# Reshaping a nanobody against a BlaI/MecI/CopY family regulator

The target is a transcriptional regulator of the BlaI/MecI/CopY family from Dyadobacter, and the sequence used may cover only one domain.

Target sequence: MYIKPTDSELEILNFLWLSGPSTVKDVHKHLAERKGVGYTTALKLMQIMHDKGLLYRTERGRSHIYVALLGKEETQQNLTTRLIQTAYQDSPYQMVLQILENHTLSKEEREQIRTILDESDTNA

The binder is a nanobody of 116 residues, numbered sequentially along its chain rather than by an antibody scheme.

Starting design: QVQLVESGGGLVQPGGRLRLSCAASGFTGSILAMQWYRQSPGTERELVAAIVNASDFIDYGDSVKGRFTISRDNAKTTVYLEMNSLKPEDTATYYCSALTRRGIYWGRGTQVTVSS

The two are predicted to dock like this:
């Protein structure tokens, strides 16, 4: 059974994927920079995430260290697939179009996308 | 059927070494972490070592740090426990476990006895 992370849970997972094993204090510092989240809220959420099987928890001295149990790439793929199915009528094209119409890509990003598209055309 | 099969236990003298293996089979979902626990009669199971598949994070119990090494194969379905500098206090049944989205699965255990 797949359990979709909430937006808050995904934010914590993203931090852990980037930063590696972290304390509640580390995560709270990250969340406080972006939101007005208190320490107790971060602690409670991470405990819930551990109980749901999203985080591994271990002790280091007198503090707990948390580690993401879900892989980044698999999680991103599942979220993308679900969004395509639910919001974009099984059309990856509509999702890509929405992204391109509403976001600015760097010159390098555009060239990399062109390369991927060109490689797909040569297989046709 | 989900199956975890431990092997490599036995009798060894203090200061000796052993290598445990645990092979996982029959799992339909992803294995998120694999672990070694141990238990002596009259005690609770205690964590010996763990490896988290997504991040390659490795955890050890305090009593075995520096003496034991956990590793896994490339398919992440077999874990090993290299046990060095064994002490009588390491005598226990060693259990392999696999953490999944459905819960924790346990092997039947393998006996390690460290005695003169």
């Amino acid at each position: 059974m797949y359990i979709k992370p909430t937006d808050s849970e995904l934010e914590i997972l993203n931090f852990l994927w980037l930063s590696g094993p972290s304390t509640v204090k580390d995560v709270h510092k990250h969340l406080a920079e972006r939101k007005g989240v208190g320490y107790t809220t971060a602690l409670k959420l991470m405990q819930i995430m551990h109980d749901k099987g999203l985080l591994y928890r271990t002790e280091r001295g007198r503090s707990h260290i948390y580690v993401a149990l879900l892989g980044k790439e698999e999680t991103q793929q599942n979220l993308t697939t679900r969004l395509i199915q639910t919001a974009y009528q099984d059309s990856p094209y509509q999702m890509v179009l929405q992204i391109l119409e509403n976001h600015t890509l760097s010159k390098e990003e555009r060239e990399q996308i062109r390369t991927i598209l060109d490689e797909s055309d040569t297989n046709a | 059927q989900v199956q975890l099969v431990e092997s490599g236990g036995g009798l060894v003298q203090p200061g000796g070494r052993l290598r445990l293996s645990c092979a996982a089979s029959g799992f339909t979902g992803s294995i998120l972490a694999m672990q070694w626990y141990r238990q002596s009669p009259g005690t609770e199971r205690e964590l010996v070592a763990a490896i988290v598949n997504a991040s390659d994070f490795i955890d050890y119990g305090d009593s075995v740090k520096g003496r034991f090494t956990i590793s896994r194969d490339n398919a992440k379905t077999t874990v090993y426990l290299e046990m060095n500098s064994l002490k009588p206090e390491d005598t226990a049944t060693y259990y392999c476990s696999a953490l999944t989205r459905r819960g924790i699965y346990w092997g039947r255990g393998t006996q390690v006895t460290v005695s003169s």

The site combines a surface of strands, carrying the target's Tyr56, Thr58 and Val67, with loop residues including Tyr2, Ile3, Pro21, Leu69 and Leu70. Initially, the nanobody's CDR2 loop lies on the strands, CDR1 touches Leu69, and CDR3 reaches Leu69, Leu70 and the target's N-terminus. All structures and outcomes here are computed predictions, untested by experiment.

## CDR2 and the strand surface

The first design puts valine in place of the binder's Ala50, methionine in place of Val52 and methionine in place of Arg101. It is predicted to bind far more weakly than the start. Originally, Ala50 and Val52 rest on the target's Tyr56, with Val52 also reaching Leu69. Arg101 lies against the target's Tyr2 and Leu70 and hydrogen-bonds to the backbone of Ile3. The altered nanobody has no reliable placement, so its contacts cannot show which substitution is responsible.

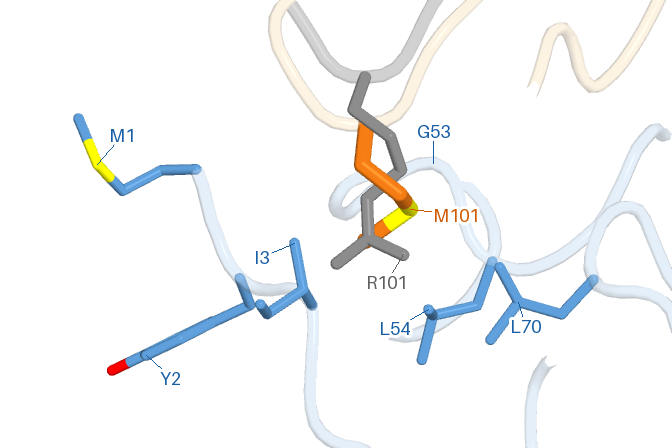
Methionine in place of Arg101 near the target's Tyr2, Ile3 and Leu70, with the old side chain gray, the new one orange and target residues blue. These views use one predicted model apiece and draw its polar contacts as dashes; a bond that most other predictions lack is treated as absent in the text.

With glutamate in place of the binder's Asp59, predicted binding is weaker. Aspartate hydrogen-bonds to the target's Tyr56 and Thr58 and packs against both. Glutamate keeps the bonds but no longer packs on Tyr56, which also loses the binder's Ala50 and gains its Leu99. Since the charge is unchanged, the extra length probably disturbs the fit.

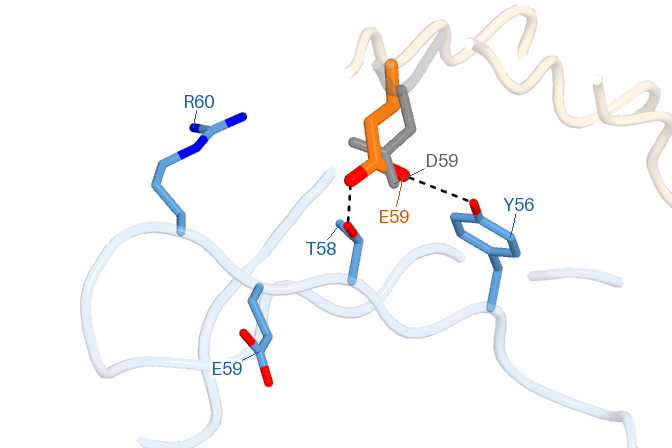
Glutamate in place of the binder's Asp59, beside the target's Tyr56, Thr58 and Arg60.

Serine in place of Ala50, valine in place of Ser55 and tyrosine in place of Phe57 give a design predicted to bind much more weakly. In the starting nanobody, Ser55 only grazes the target's Val67, while Phe57 spreads across Pro21, Tyr56, Thr58 and Val67. New hydroxyls at positions 50 and 57 may suit these snug contacts poorly, but without a dependable model of the complex this remains a guess.

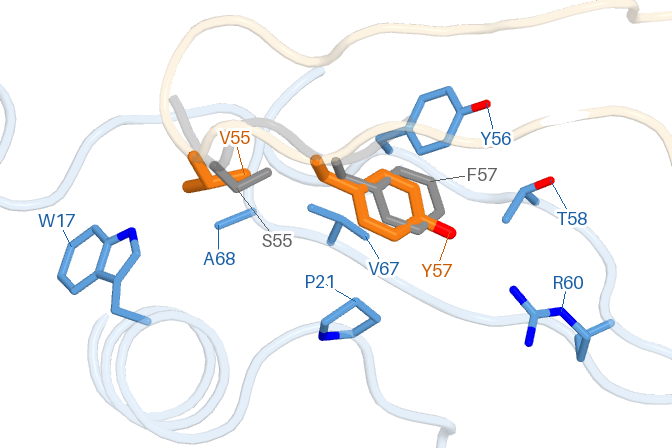
Tyrosine in place of Phe57 and valine in place of Ser55, near the target's Pro21, Tyr56, Thr58 and Val67.

Another design pairs tyrosine in place of Phe57 with tyrosine in place of Leu99, and its predicted binding is weaker. The new ring at 57 keeps the target's Pro21, Tyr56 and Val67 but loses Thr58. Tyr99 meets the target's Leu69 just as leucine does. The visible loss is at 57, although either substitution could contribute.

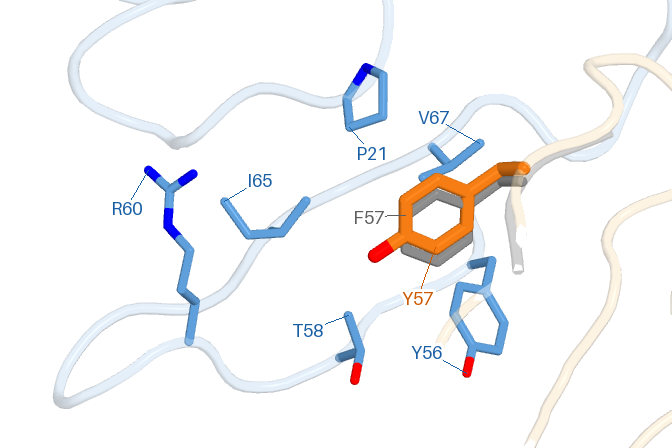
Tyrosine in place of Phe57, among the target's Pro21, Tyr56, Thr58, Ile65 and Val67.

Histidine in place of the binder's Ala50, on its own, makes predicted binding far weaker. Alanine sets just a methyl group against the target's Tyr56, and with histidine the nanobody finds no convincing position. Valine and serine here also appear in designs that cannot be placed, suggesting a tight spot that suits a very small, nonpolar side chain. The starting design remains the best so far.

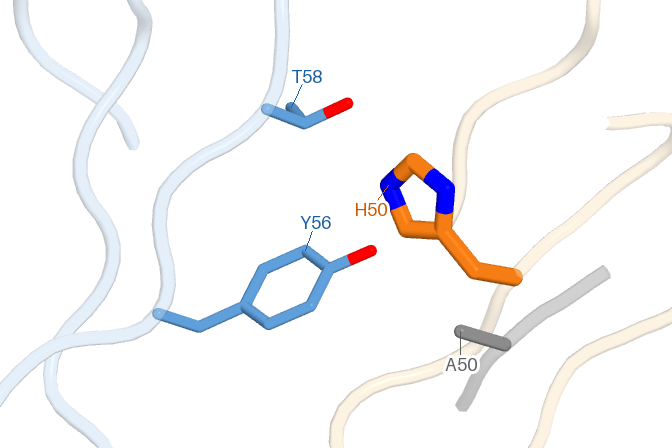
Histidine in place of Ala50, beside the target's Tyr56 and Thr58.

## The CDR loops and the target's Leu69, Leu70 and N-terminus

With aspartate in place of Gly29 in CDR1 and threonine in place of Ile104 in CDR3, the nanobody is predicted to bind more tightly. Neither position holds a steady contact with the target before or after, so contacts do not explain the gain. Both substitutions are carried forward in the best design so far.

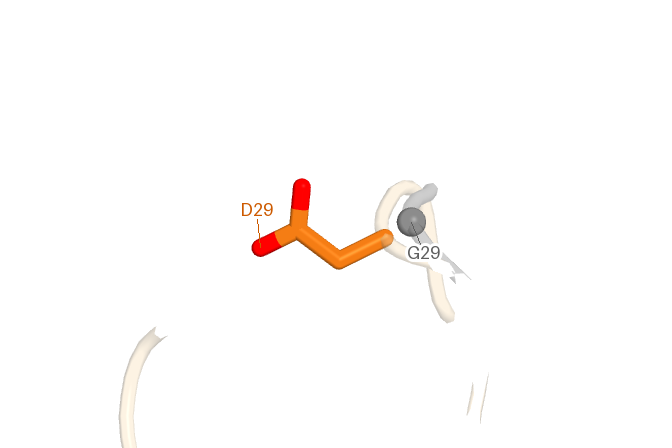
Aspartate in place of Gly29, with no target residue near enough to be drawn.

The next design has lysine in place of Leu32, leucine in place of Ala33 and leucine in place of Arg101. Predicted binding is stronger. Leu32 lies against the target's Leu69 and Leu70, whereas lysine keeps Leu70 and forms a salt bridge with Glu74 on a helix. Leu33 packs on the target's Tyr56 and Leu69, where alanine merely brushes Leu69. Leu101 gives up arginine's backbone hydrogen bond and its contact with Leu70, settling on Tyr2 and Ile3.

Lysine suits its spot because it offers both a hydrocarbon stem and a positive tip, while the leucines plausibly cover nonpolar surface. Their separate contributions are unknown, and all three pass into the best design so far.

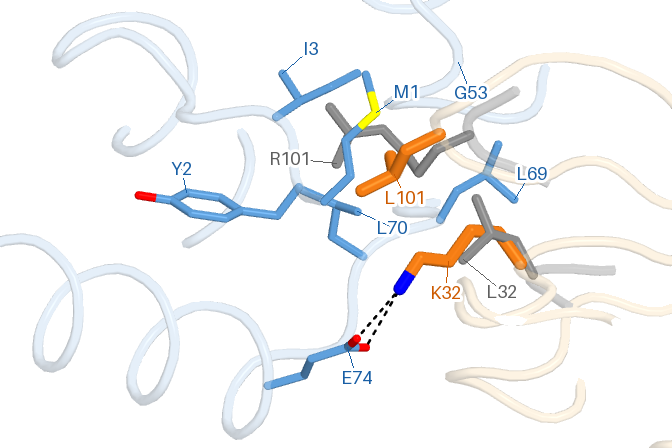
Leucine in place of Arg101 and lysine in place of Leu32, near the target's Tyr2, Ile3, Leu69, Leu70 and Glu74.

Isoleucine in place of Asn53 in CDR2 yields a nanobody predicted to bind more tightly. Neither side chain stays in touch with the target, so any effect is presumably indirect, perhaps through the shape of the loop. Ile53 is kept, making this the best design so far.

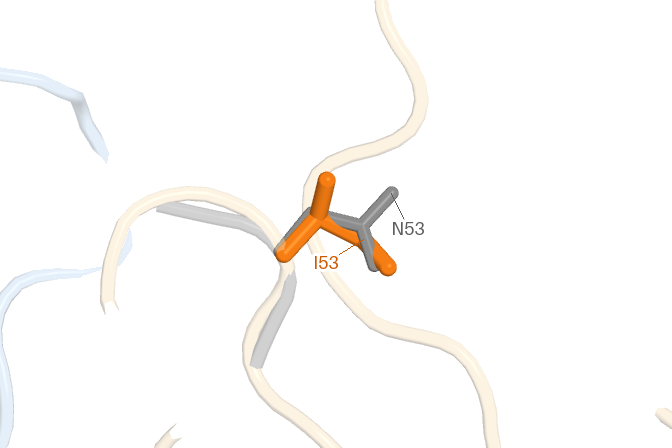
Isoleucine in place of Asn53, with no target residue close enough to appear.

## Around Tyr56 and Thr58 of the target

Serine in place of the binder's Asp59, together with glutamine in place of Leu99, leaves predicted binding about the same. Serine still hydrogen-bonds to the target's Tyr56 and packs on Thr58, but loses the bond to Thr58 and the packing on Tyr56. Position 99 skims the target with either side chain, and the binder's Lys32 leaves Leu70. A short, neutral polar residue seems tolerable at 59, though neither substitution is kept.

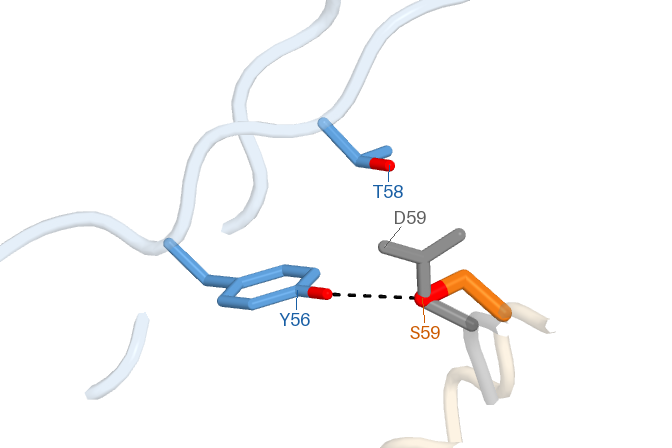
Serine in place of Asp59, beside the target's Tyr56 and Thr58.

A design with glutamate in place of Ser30, alanine in place of Ser55 and leucine in place of Ile58 shows little change in predicted binding. The binder's Ser30 hydrogen-bonds to the target's Glu74 in the best design so far, and glutamate loses that bond. Ala55 grazes the target's Val67 and Ala68, and Leu58 grazes Arg60. The binder's Lys32 and Leu33 lose their packing on Leu70 and Leu69 respectively, without evident net cost. The design is set aside.

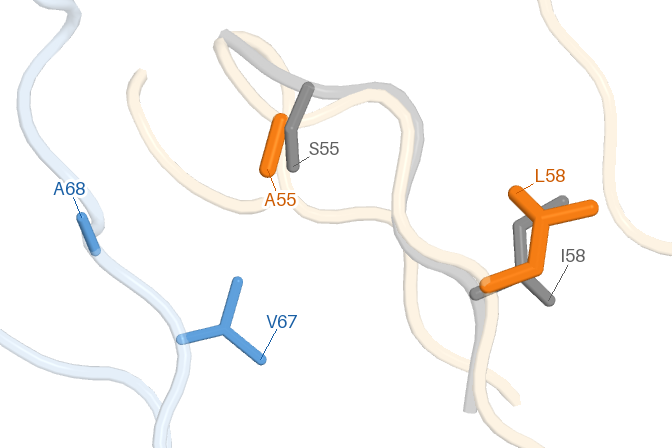
Alanine in place of Ser55 and leucine in place of Ile58, with the target's Val67 and Ala68.

Tryptophan in place of Phe57, threonine in place of Asp59 and lysine in place of Arg102 make predicted binding weaker. Phe57, which now also reaches the target's Ile65, touches Thr58, but tryptophan does not. Threonine keeps only packing on the target's Tyr56 and makes neither of aspartate's hydrogen bonds. Lys102 rests on the target's Met1 as arginine does. The binder's Ala50 and Val52 both come away from Tyr56, and Val52 from Val67, so the changes in CDR2 may together unseat it from the strands.

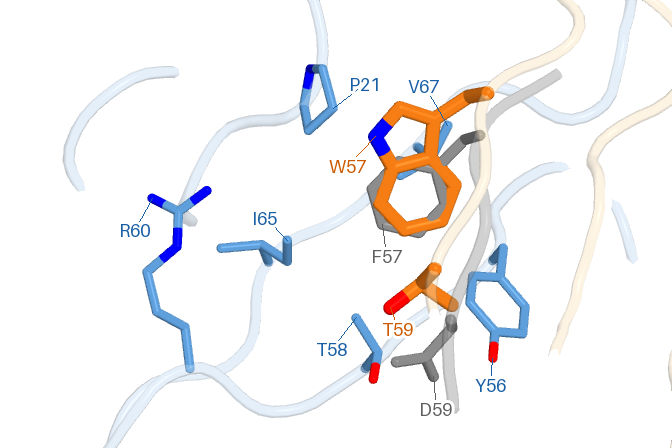
Tryptophan in place of Phe57 and threonine in place of Asp59, near the target's Pro21, Tyr56, Thr58, Ile65 and Val67.

## The rim of the site

Alanine in place of the binder's Arg102 is predicted to bind about as tightly as the best design so far. Arginine lies along the target's Met1, which alanine scarcely reaches, while the binder's Leu101 picks up Leu70. The Met1 contact appears either minor or easily replaced. Arginine stays.

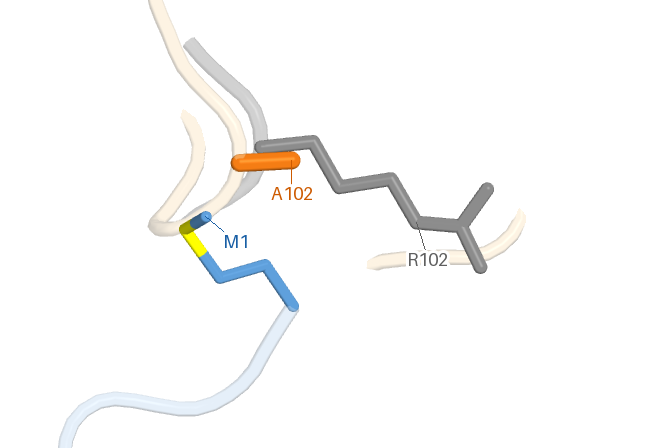
Alanine in place of Arg102, next to the target's Met1.

When glutamate in place of Ser30 is the only substitution, predicted binding is essentially unchanged. The hydrogen bond to the target's Glu74 gives way to a faint touch on Met1, and the binder's Val52 loses Val67. The bond seems dispensable, perhaps because water can satisfy these polar groups equally well. Serine is retained.

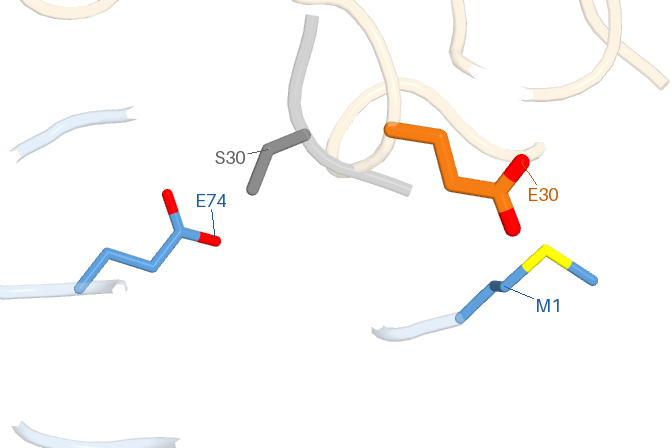
Glutamate in place of Ser30, with the target's Met1 and Glu74.

With tryptophan in place of Ser55 and tyrosine in place of Arg102, the nanobody is predicted to bind more weakly. Where serine grazes the target's Val67, tryptophan covers Leu16, Trp17, Gly20, Val67 and Ala68 and hydrogen-bonds to the Ala68 backbone. Tyr102 stays on Met1, and the binder's Asp59 gains a salt bridge to the target's Arg60. However, the binder's Ser30 loses Glu74 and its Leu101 loses Ile3. The bulky rings may shift the nanobody, and the added contacts bring no net benefit.

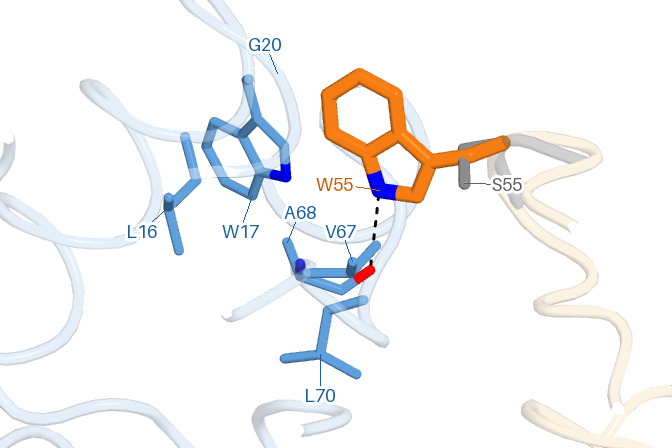
Tryptophan in place of Ser55, against the target's Leu16, Trp17, Gly20, Val67 and Ala68.

## CDR1 and the contacts across the site

Valine in place of Asp29, asparagine in place of Lys32 and methionine in place of Leu101 leave predicted binding much as it is. Position 29 loses a fleeting touch on the target's Met1. Asn32 trades Leu70 and the Glu74 salt bridge for Leu69, while Met101 keeps Ile3 and exchanges Met1 and Tyr2 for Leu70. The salt bridge therefore looks nonessential, at least in this combination. None of these substitutions is carried forward.

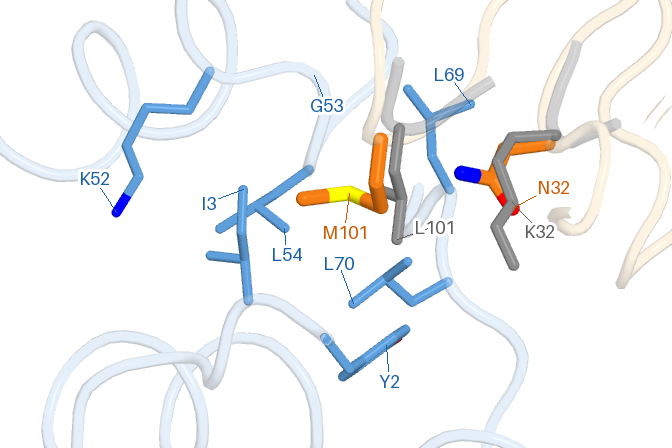
Methionine in place of Leu101 and asparagine in place of Lys32, near the target's Tyr2, Ile3, Leu69 and Leu70.

For leucine in place of Asp29, methionine in place of Phe57 and valine in place of Leu99, predicted binding is far weaker. Met57 retains the target's Tyr56 and Val67 but loses Pro21, Thr58 and Ile65. Leu29 grazes Met1 as aspartate does, Val99 loses a slight touch on Leu69, and the binder's Leu101 leaves Tyr2. The likeliest cause, though it is not isolated, is that a flexible chain cannot cover the patch that a flat ring does.

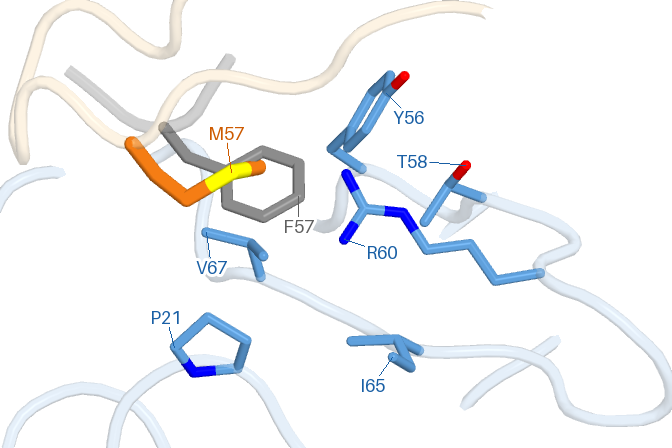
Methionine in place of Phe57, among the target's Pro21, Tyr56, Thr58, Ile65 and Val67.

Asparagine in place of the binder's Asp59 makes no real difference to predicted binding. It preserves the hydrogen bonds and packing with the target's Tyr56 and Thr58, and the binder's Lys32 gains Leu69. Given the result with glutamate, length and hydrogen bonding seem to matter more here than charge. Aspartate is kept.

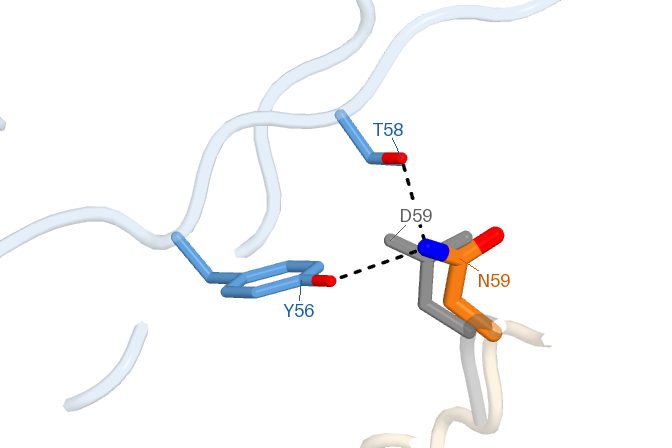
Asparagine in place of Asp59, beside the target's Tyr56 and Thr58.

## What this target asks of a binder

The best design overall carries Asp29, Lys32, Leu33, Ile53, Leu101 and Thr104. It is predicted to bind far more tightly than the start, with a confidently modelled interface.

Final design: QVQLVESGGGLVQPGGRLRLSCAASGFTDSIKLMQWYRQSPGTERELVAAIVIASDFIDYGDSVKGRFTISRDNAKTTVYLEMNSLKPEDTATYYCSALTLRGTYWGRGTQVTVSS

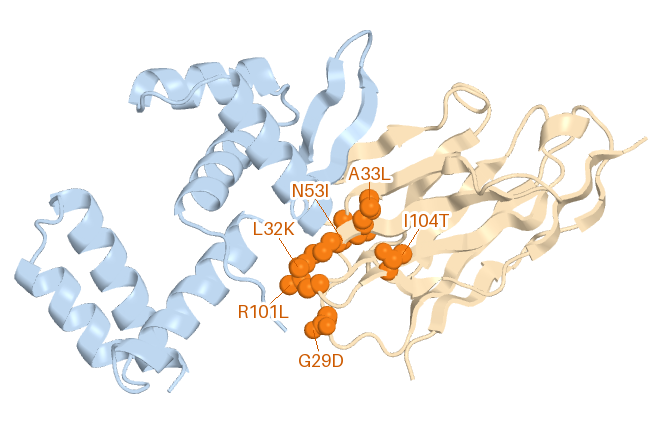
The whole final complex, with the target pale blue, the binder pale orange and side chains that differ from the start as orange spheres.

The predictions favor a close fit of CDR2 around the target's Tyr56. The binder's position 50 suits alanine, with Val52 alongside. Position 57 suits phenylalanine, spanning the target's Pro21, Tyr56, Thr58, Ile65 and Val67. Every design that replaces it is predicted to bind more weakly, though each carries other substitutions too. Position 59 suits a short hydrogen-bonding side chain, with aspartate and asparagine equally acceptable.

Beside this core, the predictions favor the combination of Leu33 on the target's Tyr56 and Leu69, Lys32 by Leu70 and Glu74, and a nonpolar residue at 101 against the N-terminus. They also favor Ile53 and the pair Asp29 and Thr104, for reasons the contacts do not reveal. Ser30 and Arg102 appear replaceable.

The changes to avoid are bulk at the binder's position 50, a longer side chain at 59 and loss of the phenylalanine at 57. Large aromatic residues at 55 and 102 together are also disfavored, even though they enlarge the modelled contact surface.